The target is GTP cyclohydrolase 1 from Bacteria, and the binder is a minibinder of 81 residues.

Target sequence: MTDDFDIEDKKNIEAMGFVRGMLEYIGEDVNREGLLETPARVLAAMGEHFSGYKEDPREHLLKTFEEVEGYDEVVLVSDIEVHSHCEHHMVPFIGKAHVAYIPRDRVVGLSKLARVVNGFAKRLQVQEKLTMQIANAIEEVLDPKGVAVIIQCQHFCMCHRGVHKPDSWTTTSKLTGSFLKNPSSRLELFQLIGMKK

Starting binder, the first parent sequence: GKEVIEGLDAASLDELRLLAEALAEYFGVNGPIEDDDIIDYYSNDEDDPMLVSLFYDDDDDTYVLSIVRGDDEISFLFDPQ

Every structure and every binding outcome described here is the output of a computer prediction, not a laboratory measurement.

What happens when two buried-type side chains of the binder are trimmed or reshaped together, I38T in strand 3 and L51I in strand 4? In the parent sequence the model finds no dependable placement on the target, so neither Ile38 nor Leu51 has contacts to describe. The candidate ranks lower in the prediction, by a plain margin, and the parent sequence stays. It has no dependable placement either, so contacts cannot explain the result.

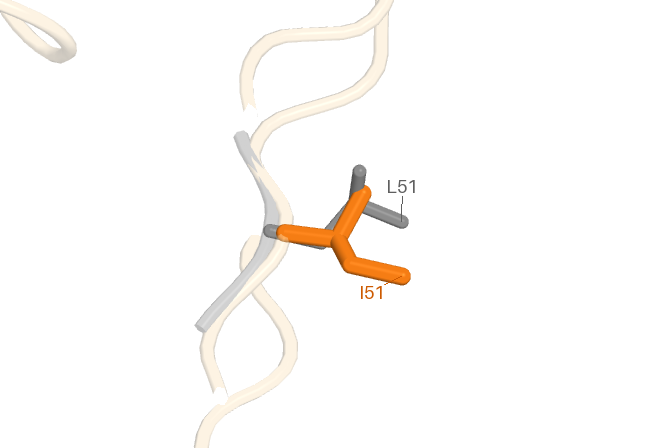
Close-up of L51I, with the old side chain gray, the new one orange and the target blue; no target residue is close enough to be drawn. Each close-up shows one of several predicted models, with close polar atoms joined by dashes; some don't hold up in repeat predictions, and the text doesn't count them.

Can two replacements in the binder's strand 2, G31N and I33L, change the picture? Gly31 and Ile33 also start without a reliable position on the target. This candidate comes out ahead in the prediction and becomes the parent sequence. Leu33 now rests against the target's Phe190, while Asn31 only grazes Lys197. A greasy side chain meeting an aromatic ring is a likely contributor, but the two replacements came together and cannot be separated.

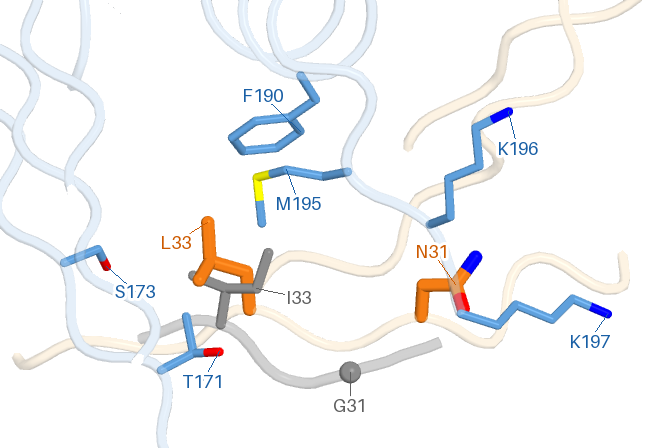
Close-up of I33L and G31N, with target residues including Phe190, Met195 and Lys197.

Next comes one replacement alone: D35N, also in strand 2. Asp35 lies near the target's Ser173, Lys174 and Leu175 but touches them only lightly. What does swapping its acid for a neutral amide do? The candidate scores far above its parent in the prediction and is carried forward. Asn35 hydrogen-bonds to Ser173, including its backbone, although the binder's Ile38 gives up its contact with Leu175. The amide probably suits this polar spot better than a charged acid, and here the gain belongs to a single replacement.

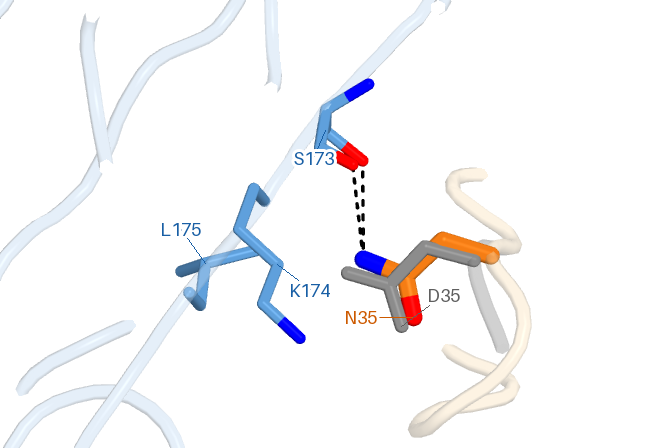
Close-up of D35N beside the target's Ser173, Lys174 and Leu175.

How does the binder take four replacements at once: P32Q, L33I, D40Q and V68Q? Pro32 lightly touches the target's Lys197, Leu33 lies on Phe190, Asp40 in strand 3 forms a salt bridge with Arg186, and Val68 in strand 5 nestles against Pro183, Ser184 and Leu187. The candidate ranks far lower in the prediction, so the parent sequence is kept. The dependable placement is gone. Losing the negative charge opposite Arg186 and the greasy Val68 may both hurt, though the group does not show which matters most.

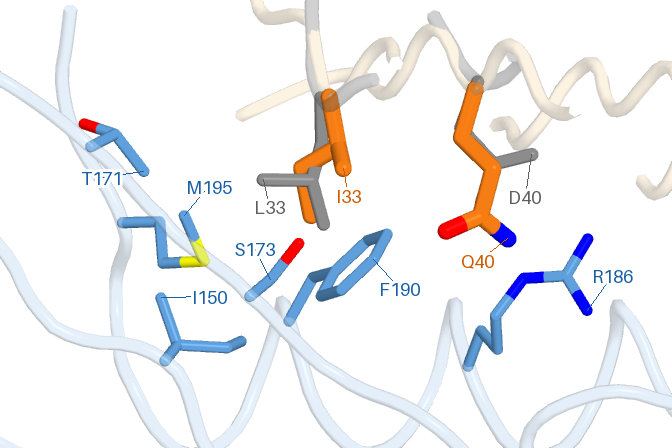
Close-up of L33I and D40Q, the variant laid onto the earlier design's pose, with target residues including Arg186, Phe190 and Met195.

If Asn35 works through its amide, will the longer amide of N35Q do as well, when paired with D59I? Asn35 hydrogen-bonds to the target's Ser173, and Asp59, in a loop, forms a salt bridge with Lys181. The pair is computed to be strongly unfavorable, and the parent sequence remains. Gln35 lies against Lys174 and Leu175 without the bonds to Ser173, and Ile59 just reaches Lys181. Elsewhere, Asp37 and Asp57 lose salt bridges to Lys174 and Lys181, while Asn31 gains contact with Lys197, including a hydrogen bond to its backbone. Weaker charge pairing is a reasonable suspect, but the two replacements share the blame.

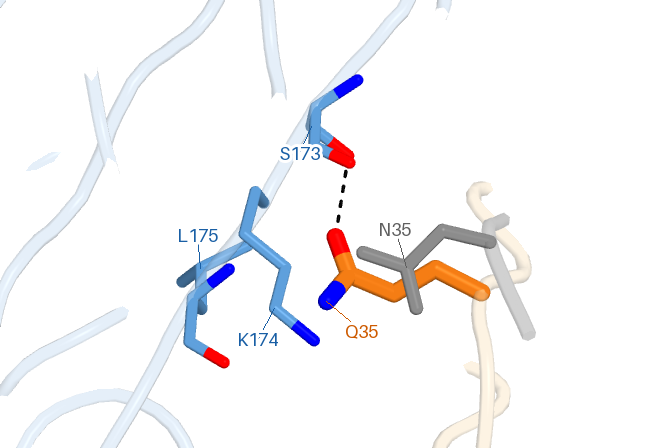
Close-up of N35Q near the target's Ser173, Lys174 and Leu175.

What about a broader set, P32N, I38M, N44A and E46G? Pro32 makes slight contact with the target's Lys197, Ile38 leans on Arg186, Asn44 hydrogen-bonds to the backbone of Met195, and Glu46 brushes Gln191. The candidate comes out ahead in the prediction and is the new parent sequence. Met38 now reaches Leu175, Leu180 and Arg186; Ala44 sits against Phe190 and Gln191; Asn32 still touches Lys197 lightly, and Gly46 makes no lasting contact. Asn31, itself unchanged, now contacts Lys196 and Lys197 and bonds to the latter's backbone. Extra nonpolar contact may outweigh the lost hydrogen bond, but no single replacement can claim the gain.

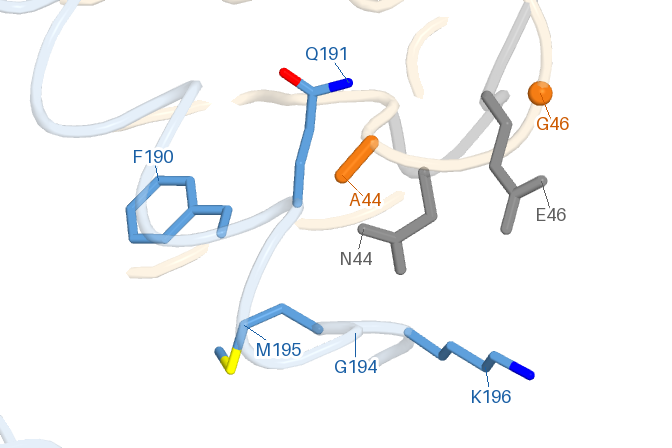
Close-up of N44A and E46G, with target residues including Phe190, Gln191 and Met195.

Would the binder tolerate N35Q again, now joined by Y42L, L51M and V68T? Asn35 holds Ser173 by hydrogen bonds, Tyr42 in strand 3 covers the target's Phe190 and Met195, Leu51 fits against Pro183 and Leu187, and Val68 meets Pro183, Ser184 and Leu187. In the prediction this candidate falls far behind, and the parent sequence stands. The model no longer places it reliably. Tyr42 gives up its aromatic ring and Val68 turns more polar, either of which could weaken a greasy contact, but the set cannot be untangled.

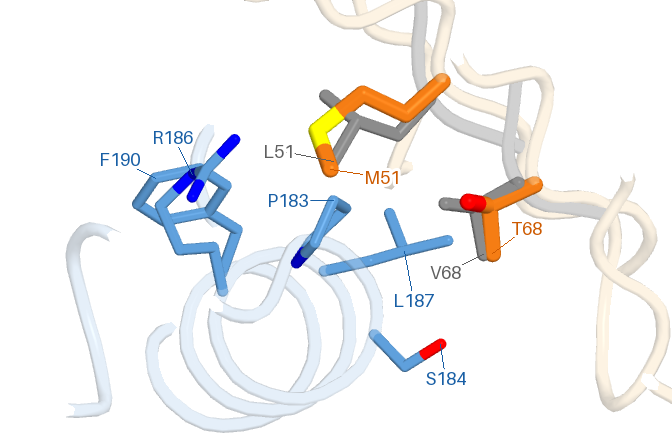
Close-up of L51M and V68T around the target's Pro183, Ser184 and Leu187.

Consider N31S, D45Y, L51H and S53N together. Asn31 contacts the target's Lys196 and Lys197, Asp45 makes only passing contact with Lys196, Leu51 lies on Pro183 and Leu187, and Ser53 touches Pro183 and hydrogen-bonds to Arg186. Does the interface survive? The candidate scores far below the parent sequence in the prediction, and the parent is retained. No trustworthy placement remains. Putting polar His51 against a nonpolar patch is one plausible cause among four.

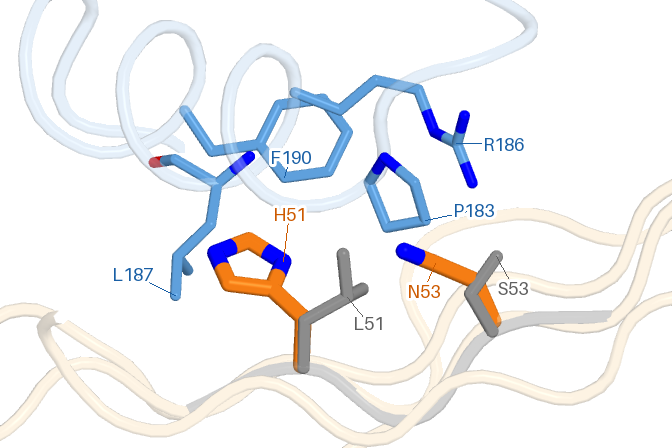
Close-up of L51H and S53N, the variant laid onto the earlier design's pose, with the target's Pro183, Arg186 and Leu187.

Suppose instead the replacements are Y42M, L51Y, D59E and E73M. Tyr42 covers the target's Phe190 and Met195, Leu51 meets Pro183 and Leu187, Asp59 pairs with Lys181, and Glu73 in strand 6 hydrogen-bonds to Ser184. How does the group fare? It is computed to be highly unfavorable, leaving the parent sequence in place. Again the placement is lost. Tyr51 is much bulkier than Leu51 and Met73 lacks the acid of Glu73, so either may contribute. D59E keeps its charge, so charge loss cannot be the complaint there.

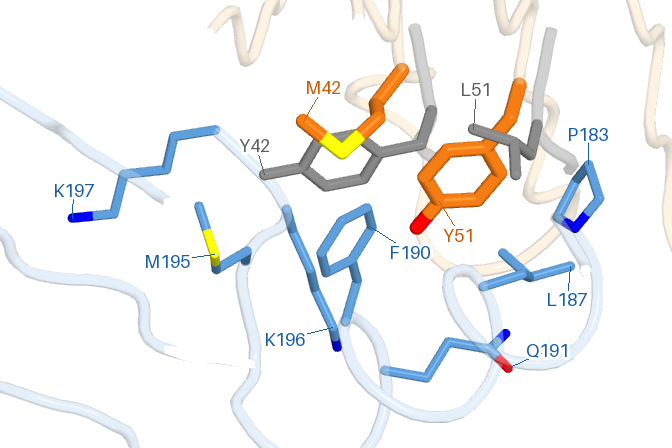
Close-up of L51Y and Y42M, with target residues including Pro183, Leu187, Phe190 and Met195.

Is Met50, in strand 4, worth refining? M50L is tried alone, at a residue that only skims the target's Leu187. The candidate ranks level with its parent in the prediction, and the parent sequence is kept. Leu50 skims Leu187 just as before; one nonpolar side chain has replaced another at the margin of the interface.

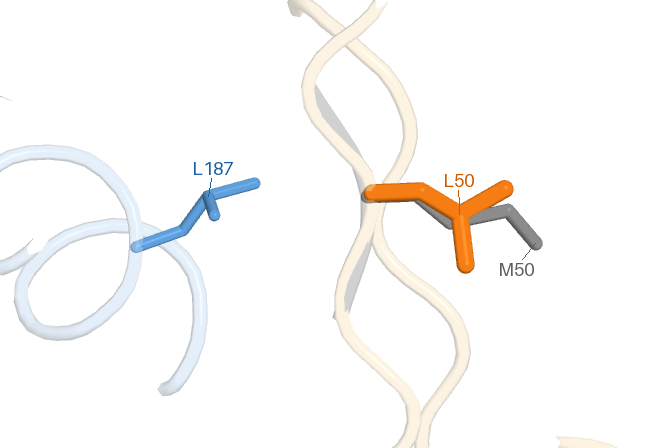
Close-up of M50L beside the target's Leu187.

And Y56F, also alone in strand 4, where Tyr56 has no lasting contact with the target? The prediction shows essentially no difference, and the parent sequence continues. Phe56 makes no lasting contact either, so removing the hydroxyl probably costs the interface nothing.

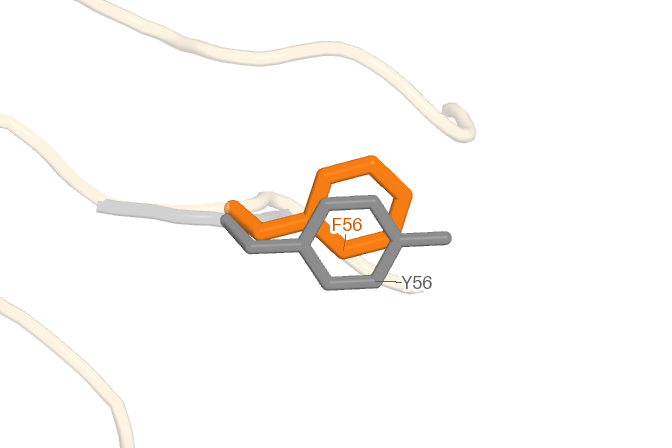
Close-up of Y56F; no target residue is close enough to be drawn.

Can near relatives stand in for the originals? The test is M38L, D40E, S53K and F55Y. Met38 touches the target's Leu175, Leu180 and Arg186; Asp40 pairs with Arg186 and lies on Phe190; Ser53 meets Pro183 and bonds to Arg186; Phe55 sits on Leu180 and Lys181. The candidate comes out far behind in the prediction, and the parent sequence holds. The dependable placement disappears. Lys53 would bring a positive charge close to Arg186, a likely source of repulsion, although the other three could matter too.

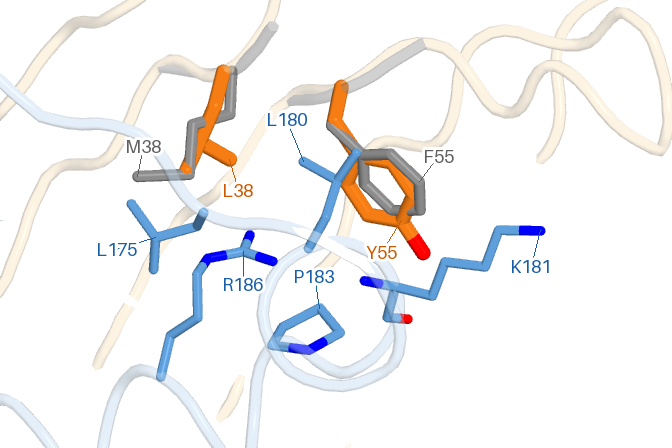
Close-up of M38L and F55Y, the variant laid onto the earlier design's pose, with the target's Leu175, Leu180, Lys181 and Arg186.

Does a longer amide help at position 32? N32Q is made alone, where Asn32 touches the target's Lys197 only lightly. It scores about equal to the parent sequence in the prediction, so the parent stays. Gln32 keeps no steady contact, and so slight a touch was probably worth little.

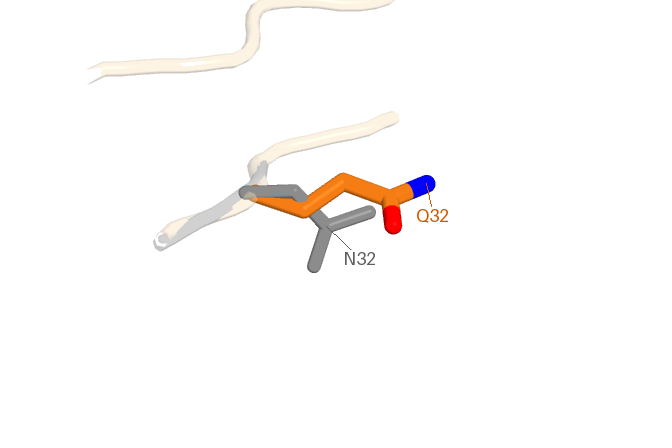
Close-up of N32Q; no target residue is close enough to be drawn.

What if two acids become aromatic, D37Y and D40W? Asp37, in a loop, forms a salt bridge with the target's Lys174 and touches Leu180; Asp40 pairs with Arg186 and lies on Phe190. The pair ranks far lower in the prediction, and the parent sequence is unchanged. No reliable placement is left. Both replacements remove a negative charge that faced a positive one, which probably matters, though their shares are unknown.

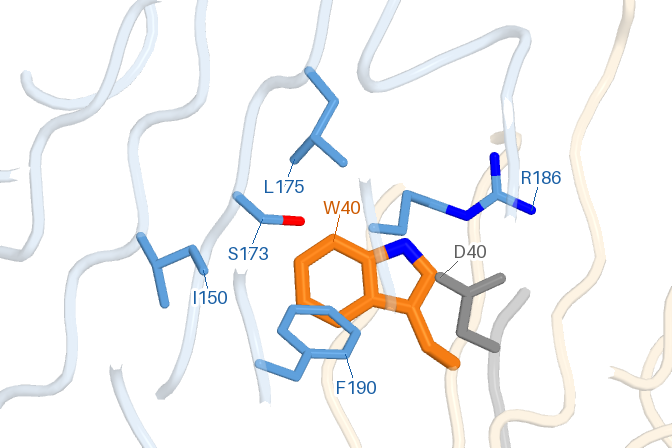
Close-up of D40W, with target residues including Arg186 and Phe190.

Consider, finally for this stretch of the surface, Y42K, A44K, D57F and E73Y. Tyr42 covers the target's Phe190 and Met195, Ala44 sits on Phe190 and Gln191, Asp57 in strand 4 pairs with Lys181, and Glu73 bonds to Ser184. Is added positive charge welcome? The candidate is computed to be far less favorable, and the parent sequence is kept. The pose shifts: Lys42 keeps only Phe190, Lys44 and Phe57 hold nothing steadily, Tyr73 grazes Ser184, and Asn31 loses Lys196 and Lys197. New lysines near the target's own lysines may repel them, but the effects are not separable.

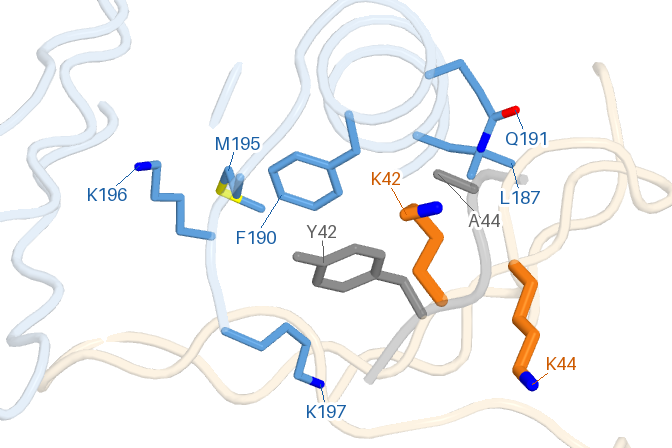
Close-up of Y42K and A44K, with target residues including Phe190, Met195, Lys196 and Lys197.

The overall best is therefore the candidate carrying P32N, I38M, N44A and E46G on top of G31N, I33L and D35N. It ranks far above the starting design in the prediction, with a confidently modelled interface; whether it truly binds is unknown.

Final binder: GKEVIEGLDAASLDELRLLAEALAEYFGVNNNLENDDMIDYYSADGDDPMLVSLFYDDDDDTYVLSIVRGDDEISFLFDPQ

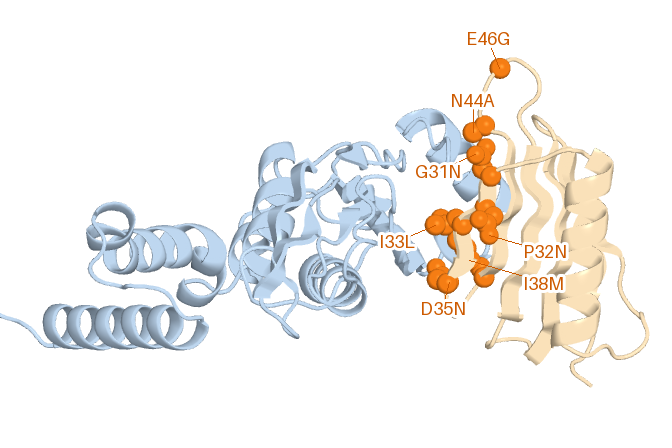
The whole final complex, target pale blue and binder pale orange, with the side chains that differ from the start shown as orange spheres.

What does this target want from a binder? The predictions favor acids opposite its basic residues: Asp37 for Lys174, Asp40 for Arg186, and Asp57 and Asp59 for Lys181. Every group that replaces one of them falls far behind, even when Glu is the substitute at 40 or 59, though always alongside other replacements. At position 35 they favor Asn, which bonds to Ser173. Its gain over Asp is isolated; Gln fails there twice, but only in company.

Around Phe190 and Met195, the predictions favor nonpolar or aromatic side chains: Leu33, Tyr42 and Ala44. Leu51 and Val68 suit the patch of Pro183 and Leu187, and Met38 and Phe55 suit the neighborhood of Leu180. Ser53 and Glu73 add polar contacts to Arg186 and Ser184, and Asn31 reaches Lys196 and Lys197. What to avoid, with the doubt that grouped replacements leave, is losing acids, placing lysines near the target's basic residues, and putting polar side chains on its greasy patches. Positions 32, 50 and 56 appear forgiving of the similar side chains tried alone, so effort is better spent elsewhere.